# Reading a nanobody interface through its mutations

The target was a bacterial antibiotic biosynthesis monooxygenase.

Target sequence: MNPGIAAAQSEVTVVIDYRARPGNADACRRELTALAAIVVEREPDCHGIELLVDVDDPHRILLVERWSSRAAYFGPHLETPYLNDFRERAAGFVAGPPEIRCWASCDSFAPARPRPA

Starting nanobody sequence: QVQLVESGGGLVQPGGSLRLSCAASGFTFSDNLFSWVRQAPGEGFEWVSSIMPDGETFDGDSAKGRFTTSRDDAKNTLYLQMSNLQPEDTGVYYCATGPPRLLLLIRPSWGQGTQVTVSS

Predicted structure:
């Protein structure tokens, strides 16, 4: 762990890079969407999830998740029944283990006025 | 075949201590995340603690200040040192494991558990 970056108990962004099985991009996106909705609803330590699809490759799906800590993500989150439900189906639509990287938020920048919707 | 065998449980008085062990075989121990999970009678599972391949530990609220999780990669053994045990710590304690990336897609492997009973 880098001592100048977040400790295990500090807020983190967890970035997860999934690859859908050939022909299963829509199924993978739907399953990840359903799981993300449950996580945000039920886990107070999850502060939000952004689900992104690569504009040039619909089989590549990125989840950008904000969590209270690495402990919340790698601890109780991994033991939830709805993640177990997802796991039972995942071989049908995920091509292999996703990449996981944890990031600390250092700064954020926004325009002086709201962007148009 | 992945095997996890918990041991070290037993009956202790409130305020007492126990050291649980989880002996592992059938996989590369050093690549895996390990967790301690417990189940009180009639309750669901409660996450107690986890330890990453690099040795970093994460503690649940029930473990903070009282339980210490460690791993000995040379002996393929996970430990939970419990102190100041109280009746609410009674339950079956399981170890669970898998490589961190795989745990997004597959269930952890679980041991059969060891009983901890805290009672006068």
């Amino acid at each position: 762990m880098n001592p100048g970056i977040a400790a295990a108990q500090s807020e983190v962004t967890v970035v997860i890079d999934y690859r859908a099985r050939p022909g299963n991009a829509d199924a993978c996106r739907r399953e990840l969407t359903a799981l993300a909705a449950i996580v945000v609803e039920r886990e107070p330590d999850c502060h939000g999830i952004e689900l992104l699809v690569d504009v040039d490759d619909p089989h590549r799906i990125l989840l950008v998740e904000r969590w209270s800590s690495r402990a919340a993500y790698f601890g109780p989150h991994l033991e939830t029944p709805y993640l177990n439900d997802f796991r039972e189906r995942a071989a049908g639509f995920v091509a292999g283990p996703p990449e996981i990287r944890c990031w600390a938020s250092c700064d954020s920048f926004a325009p002086a006025r709201p962007r148009p919707a | 075949q992945v095997q996890l065998v918990e041991s070290g449980g037993g009956l202790v008085q409130p305020g007492g201590s126990l050291r649980l062990s989880c002996a592992a075989s059938g996989f590369t121990f050093s690549d895996n995340l390990f967790s301690w999970v417990r189940q009180a009678p009639g309750e669901g599972f409660e996450w107690v603690s986890s330890i990453m391949p690099d040795g970093e530990t994460f503690d649940g609220d029930s473990a903070k200040g009282r339980f210490t999780t460690s791993r000995d990669d040379a002996k393929n053994t996970l430990y939970l040192q419990m102190s100041n045990l109280q009746p609410e710590d009674t339950g079956v304690y399981y170890c669970a494991t898998g490589p961190p990336r795989l745990l997004l897609l597959i269930r952890p492997s679980w041991g059969q558990g060891t009983q901890v009973t805290v009672s006068s």

All structures and binding outcomes here were computed, not measured.

## CDR1

The first design made the mutation F34L in the nanobody's CDR1 (numbered sequentially along the chain), where F34 had no consistent contact with the target. It underperformed the starting sequence in silico, and no reliable bound pose emerged. The contacts did not explain this, though the phenylalanine may have supported the nanobody's own fold.

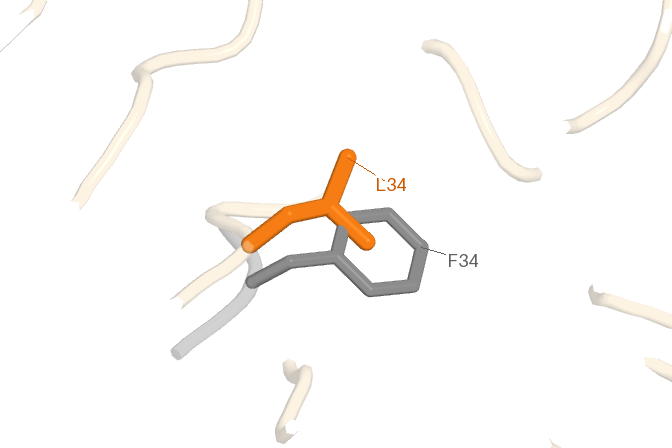
F34L, with the old side chain in gray and the new in orange; target residues, blue in other close-ups, are too distant to appear. The close-ups each come from a single predicted structure, whose polar contacts are dashed; some don't hold up in repeat predictions, and the text doesn't count them.

## CDR3 and the target surface around R87

In CDR3, L105V shortened a leucine that rested against the target's V94 and P98. This design outperformed the start in silico and became the best design so far. The valine kept both contacts and added the target's A90 and P97. Nearby, the binder's L104 reached target Y73, and its R107 settled against target R87 and E88. A compact, beta-branched side chain may have seated the loop more snugly.

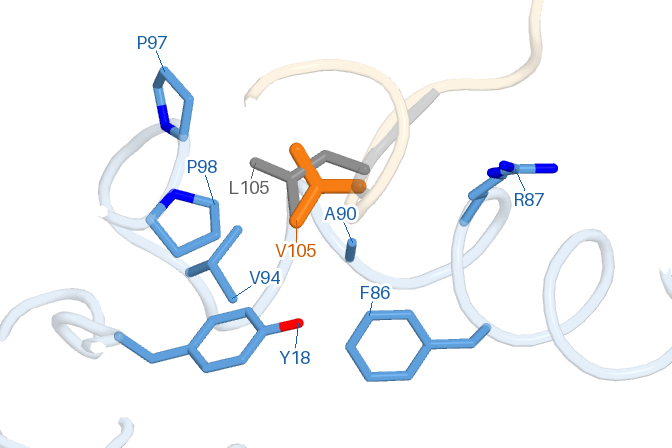
L105V among target residues including A90, V94, P97 and P98.

With V105 carried forward, I106E put a charge on a residue whose backbone hydrogen-bonded to the target's R87. The result underperformed by a wide margin in silico and could not be placed confidently on the target. Glutamate can make the same backbone bond, so the side chain probably mattered in another way, perhaps by shaping the loop.

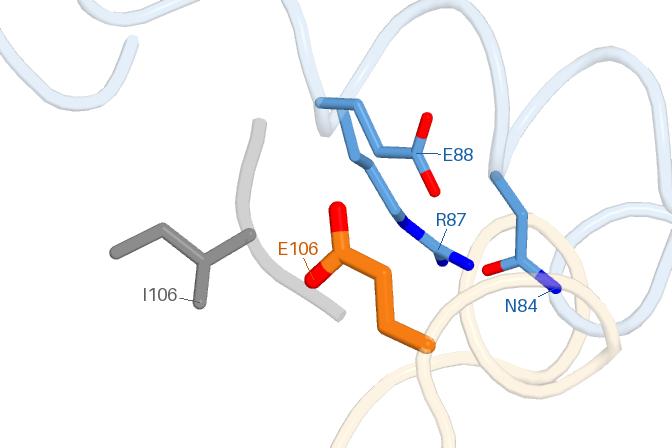
I106E laid onto the earlier design's pose, near target N84, R87 and E88.

G98L replaced a glycine at the base of CDR3 that had no steady partner on the target. It outperformed the best design so far in silico and was kept. L98 itself only grazed target R87, but the loop's contacts shifted: binder L103 gained target F74 and I100, and binder L104 gained target L83. Meanwhile, the binder's L33 left F74, and its R101 lost hydrogen bonds to the target backbone at P97 and P98. Replacing a flexible glycine may have steered the loop toward better hydrophobic packing.

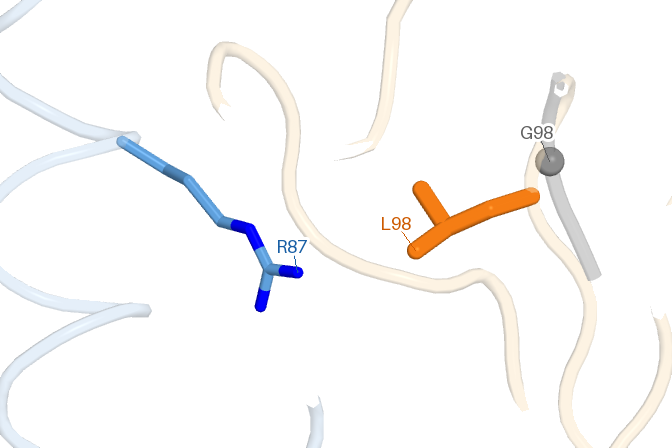
G98L beside the target's R87.

I106E was then made in the design carrying both L98 and V105, where the I106 backbone still bonded to target R87. It heavily underperformed in silico, again without a dependable pose. The change at the loop's base had apparently made glutamate no easier to accommodate.

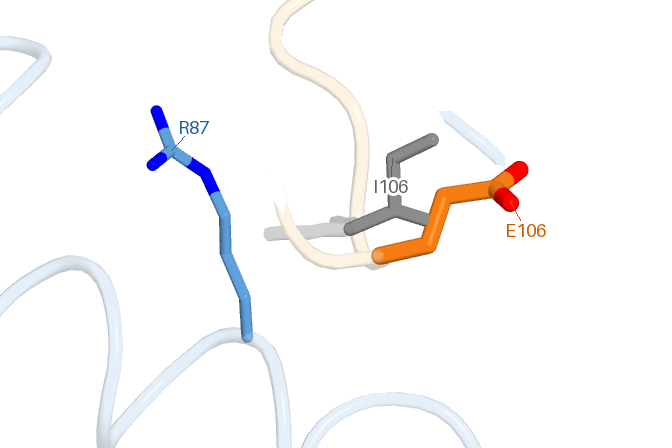
I106E with the target's R87.

The next design paired P100M with V105I. The binder's P100 had no stable target contact, while V105 by now leaned only on target P97. Together they strongly outperformed the best design so far in silico, and both were carried forward. I105 touched the target's A90, P97 and P98, whereas M100 found no steady partner. Binder L33 regained target F74, and binder V37 lost a contact with target E79. Isoleucine may have filled the patch better while keeping valine's branching, or removing proline may have relaxed the loop; neither mutation was tested alone.

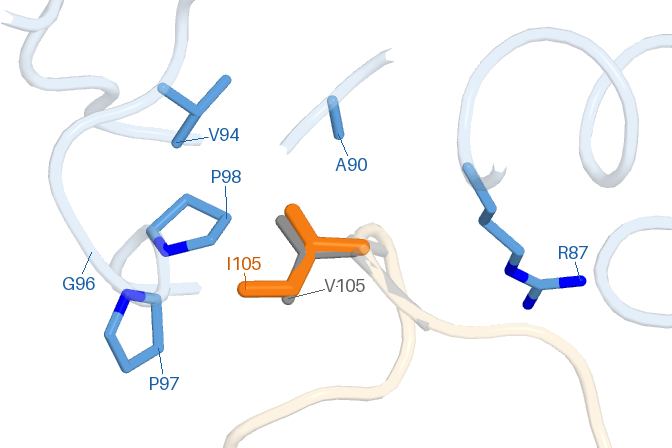
V105I among target residues including A90, P97 and P98.

L103F and P108L came together. The binder's L103 lay against target F74, L78 and I100 and made a backbone hydrogen bond to R87, while its P108 only brushed target E79, N84 and R87. In silico, the pair underperformed severely, leaving no trustworthy pose. A rigid ring might have crowded the leucine's site, or the loop might have needed its proline.

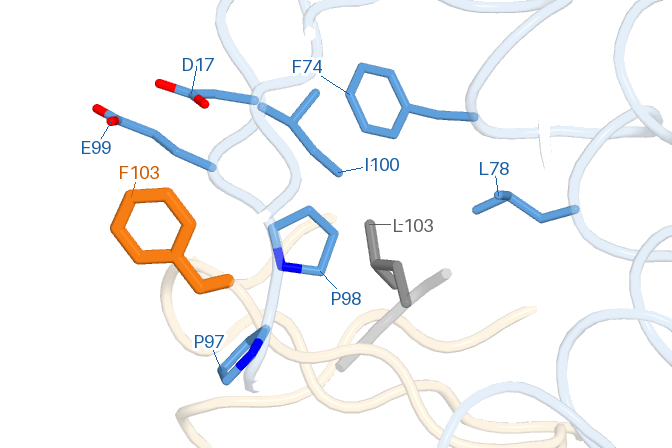
L103F laid onto the earlier design's pose, near target F74, L78 and I100.

## CDR2 and the target helix around F74

S50H and E56D both altered CDR2, where S50 lightly touched the target's F74 and G75, and E56 formed a salt bridge with target R70. This design greatly underperformed the best design so far in silico. D56 kept the salt bridge, and H50 pressed against target F74, G75 and E79, hydrogen-bonding to E79 and the F74 backbone. However, binder L33 and L103 both lost F74, and L103 also lost target L78. The larger histidine may have displaced useful packing, although the shorter aspartate could have shared the blame.

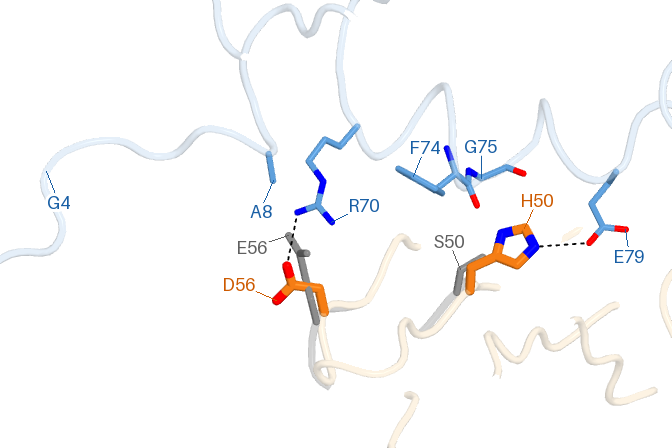
S50H and E56D with target residues including R70, F74, G75 and E79.

## The middle of CDR3

I105E swapped in glutamate where isoleucine had nestled against the target's A90, P97 and P98. It underperformed drastically in silico, and its position on the target was uncertain. That nonpolar patch probably offered nothing to repay the cost of stripping water from a charged group.

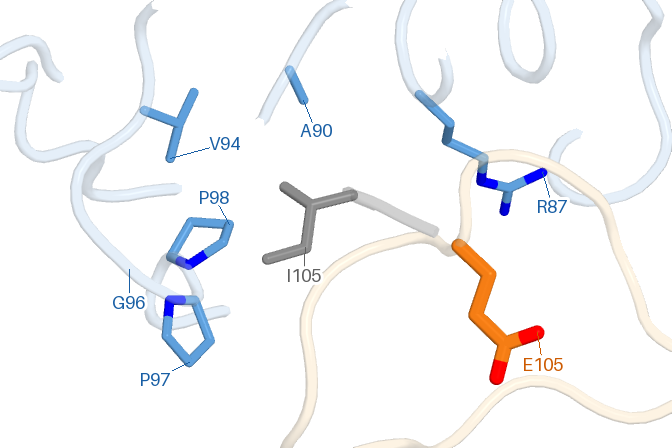
I105E laid onto the earlier design's pose, near target A90, P97 and P98.

L102M changed a leucine that rested on target P97. The design performed on a par with the best design so far in silico and was not adopted. Methionine made the same contact, suggesting that another hydrophobic side chain of similar size could do the job.

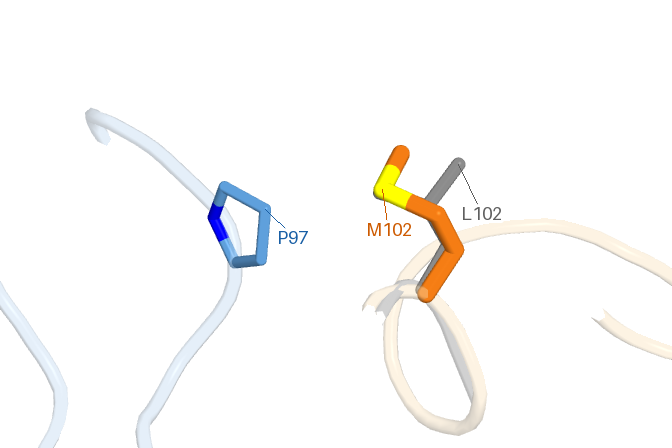
L102M next to the target's P97.

I106W introduced a large aromatic side chain at the residue whose backbone bonded to target R87. In silico it underperformed by a large margin, with no convincing bound arrangement. Since tryptophan fared as poorly as glutamate, being hydrophobic was evidently not enough here, and size or shape probably counted too.

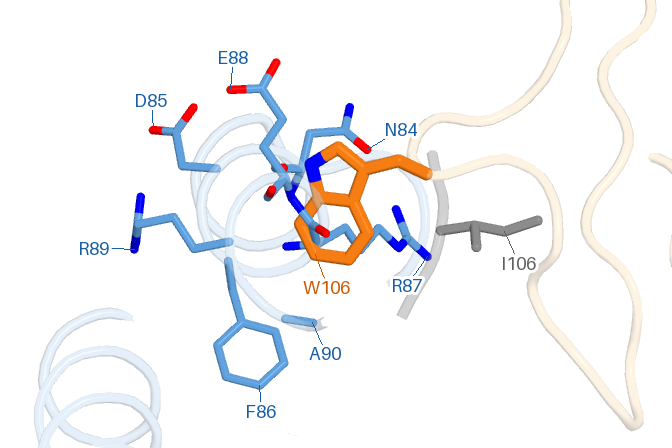
I106W laid onto the earlier design's pose, beside target residues N84 through A90.

L104Y replaced a leucine tucked against the target's I16, L83, P98 and I100. The tyrosine version sharply underperformed in silico. It kept I16, L83 and I100, added packing against target Y73 and hydrogen-bonded to target Y73 and H77, but it lost P98, and binder I105 lost target A90. The new bonds probably did not compensate for fitting a longer, more polar side chain into a mostly greasy site.

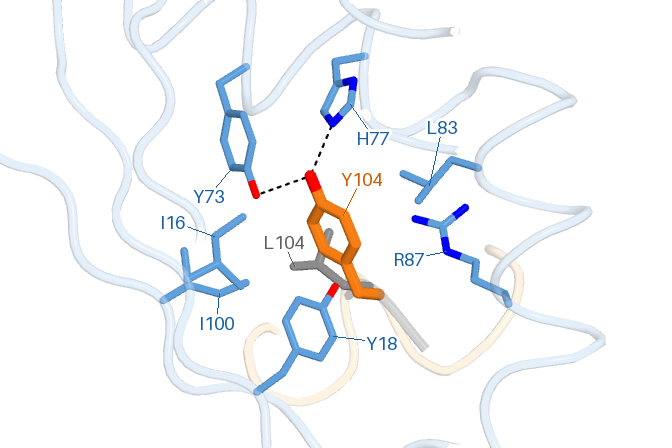
L104Y among target residues including I16, Y73, H77, L83 and I100.

## Around the target's F74

S50Y placed a tyrosine where the small CDR2 serine had skimmed target F74 and G75. It substantially underperformed the best design so far in silico. Y50 met the target's A71, F74 and G75 and hydrogen-bonded to the R70 backbone, while binder F58 lost F74 and binder I105 lost target P98. As in the histidine design, bulk at position 50 seemed to gain contacts at other residues' expense.

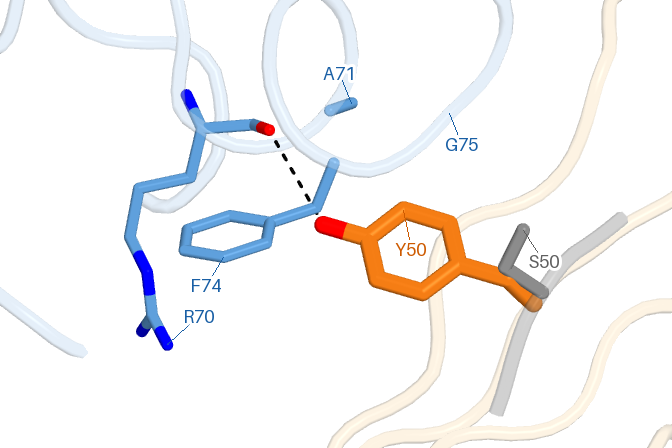
S50Y with the target's R70, A71, F74 and G75.

F58L trimmed a CDR2 residue that lay across target R70, A71 and F74. Performance in silico was essentially unchanged, and F58 stayed. Leucine held A71 and F74 but not R70, and binder I105 lost target P98. A smaller hydrophobic group appeared sufficient on this part of the helix.

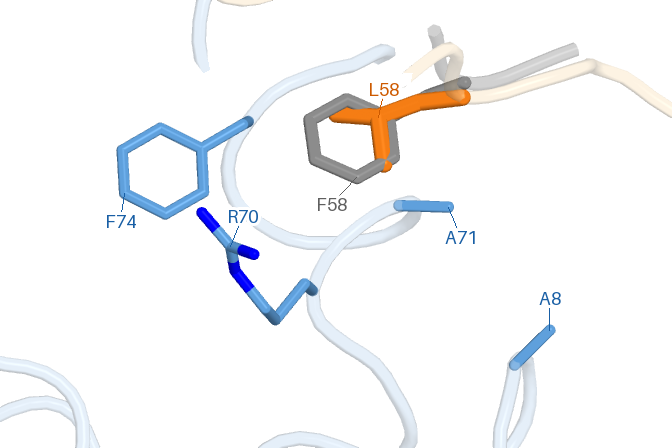
F58L near the target's A8, R70, A71 and F74.

Another design combined L33Y in CDR1 with P108E in CDR3. L33 had contacted target F74, and P108 had only glancing contact with target E79, N84 and R87. The combination underperformed badly in silico and yielded no reliable pose. Tyrosine may have crowded F74, or glutamate may have been repelled by E79. Both designs that removed P108 fared poorly, but each carried another mutation, so the proline's role stayed unresolved.

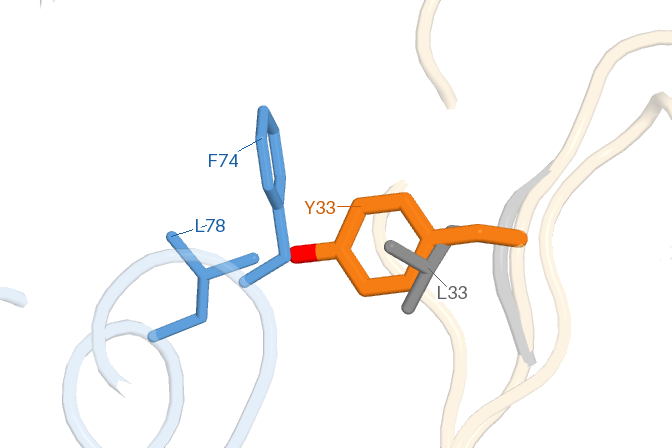
L33Y laid onto the earlier design's pose, near target F74 and L78.

## The flanks of CDR3

R107S removed an arginine that lay against the target's E88 and formed a salt bridge with it. The design roughly matched the best design so far in silico and was not kept. Serine made only faint contact with target N84, R87 and E88, so the bridge apparently added little, as often happens when water competes for the charges.

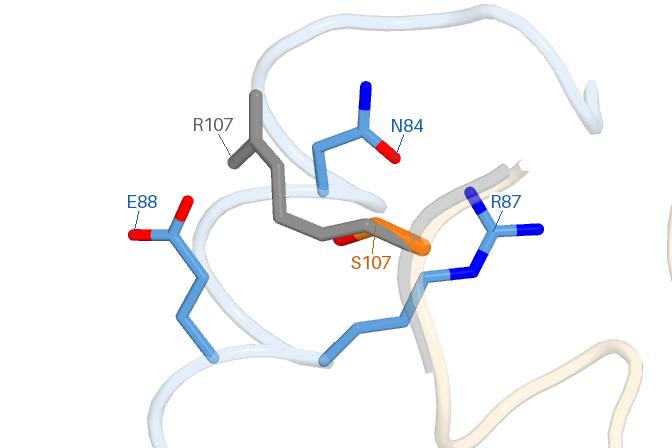
R107S beside the target's N84, R87 and E88.

L102Y put an aromatic ring in place of the leucine touching target P97. It came out about level in silico, so L102 remained. Tyrosine rested on P97 just as leucine and methionine had, suggesting that this position had room for varied shapes.

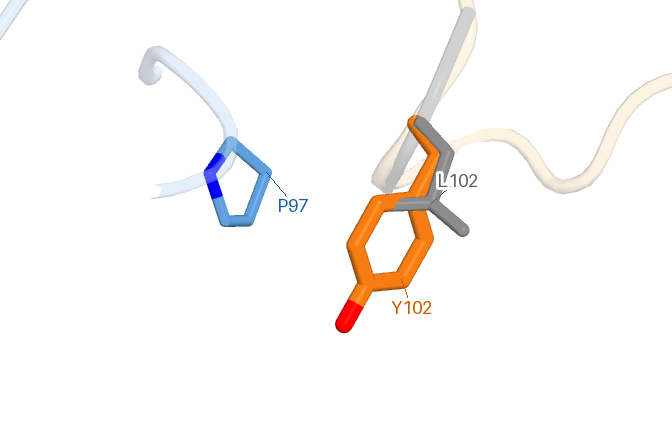
L102Y next to the target's P97.

## Facing the target's R70 and R87

F58R was combined with I106V. The binder's F58 had covered target R70, A71 and F74, and its I106 backbone had bonded to target R87. This design underperformed the best design so far by a wide margin in silico. R58 formed a salt bridge with target D45 and touched A71 and A72, leaving R70 and F74. V106 kept the backbone bond, while binder I105 lost target P98. Lost hydrophobic cover on F74 was a plausible cause, but the smaller valine could also have contributed.

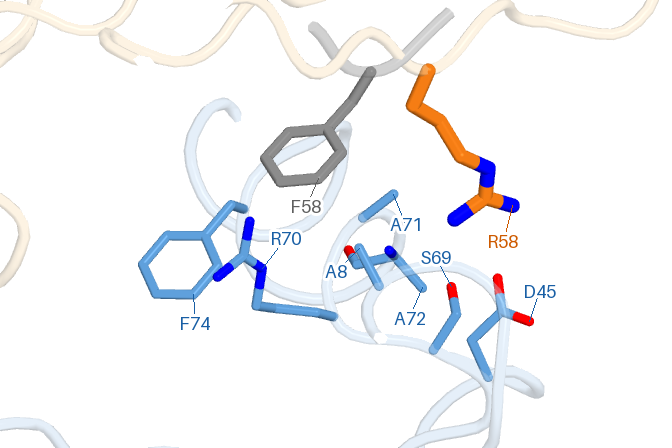
F58R among target residues including D45, R70, A71, A72 and F74.

## What this target wants from a binder

The best design overall carried G98L, P100M and L105I, the last reached by way of valine. It far outperformed the start in silico, with a confidently predicted interface.

Final sequence: QVQLVESGGGLVQPGGSLRLSCAASGFTFSDNLFSWVRQAPGEGFEWVSSIMPDGETFDGDSAKGRFTTSRDDAKNTLYLQMSNLQPEDTGVYYCATLPMRLLLIIRPSWGQGTQVTVSS

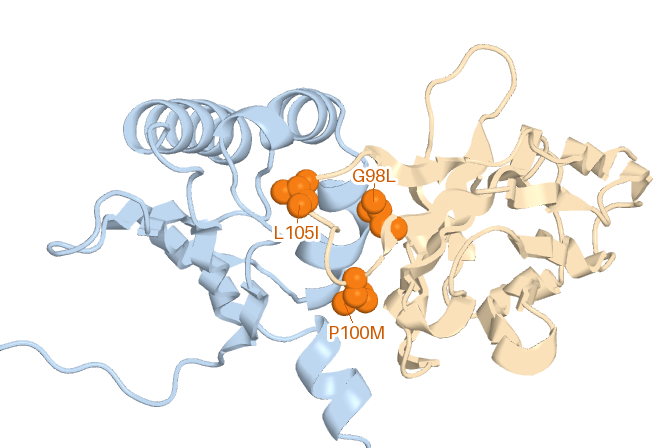
The whole final complex, with the target in pale blue, the binder in pale orange and side chains that differ from the start as orange spheres.

The predictions favored a run of medium-sized aliphatic side chains in CDR3: L103 against target F74, L78 and I100; L104 against target I16, L83, P98 and I100; and a beta-branched residue at 105, with isoleucine covering target A90, P97 and P98. The backbones of binder L103 and I106 held target R87. Leucine was preferred to glycine at binder position 98 despite little direct contact, while the contribution of M100 was never isolated.

A second hydrophobic group, the binder's L33, M52 and F58, gathered around target F74, with binder W47 on target G75 and P76. Polar links ran from binder S35 to target E79 and from binder E56 to target R70, though their value was not separately tested. The predictions favored keeping the small serine at binder position 50, and tolerated leucine at 58, methionine or tyrosine at 102, and serine at 107.

They disfavored glutamate at binder positions 105 and 106, and bulky rings at 50, 104 and 106. New hydrogen bonds or salt bridges did not rescue designs that disturbed the existing packing, so for predicted binding, preserving the hydrophobic fit came first.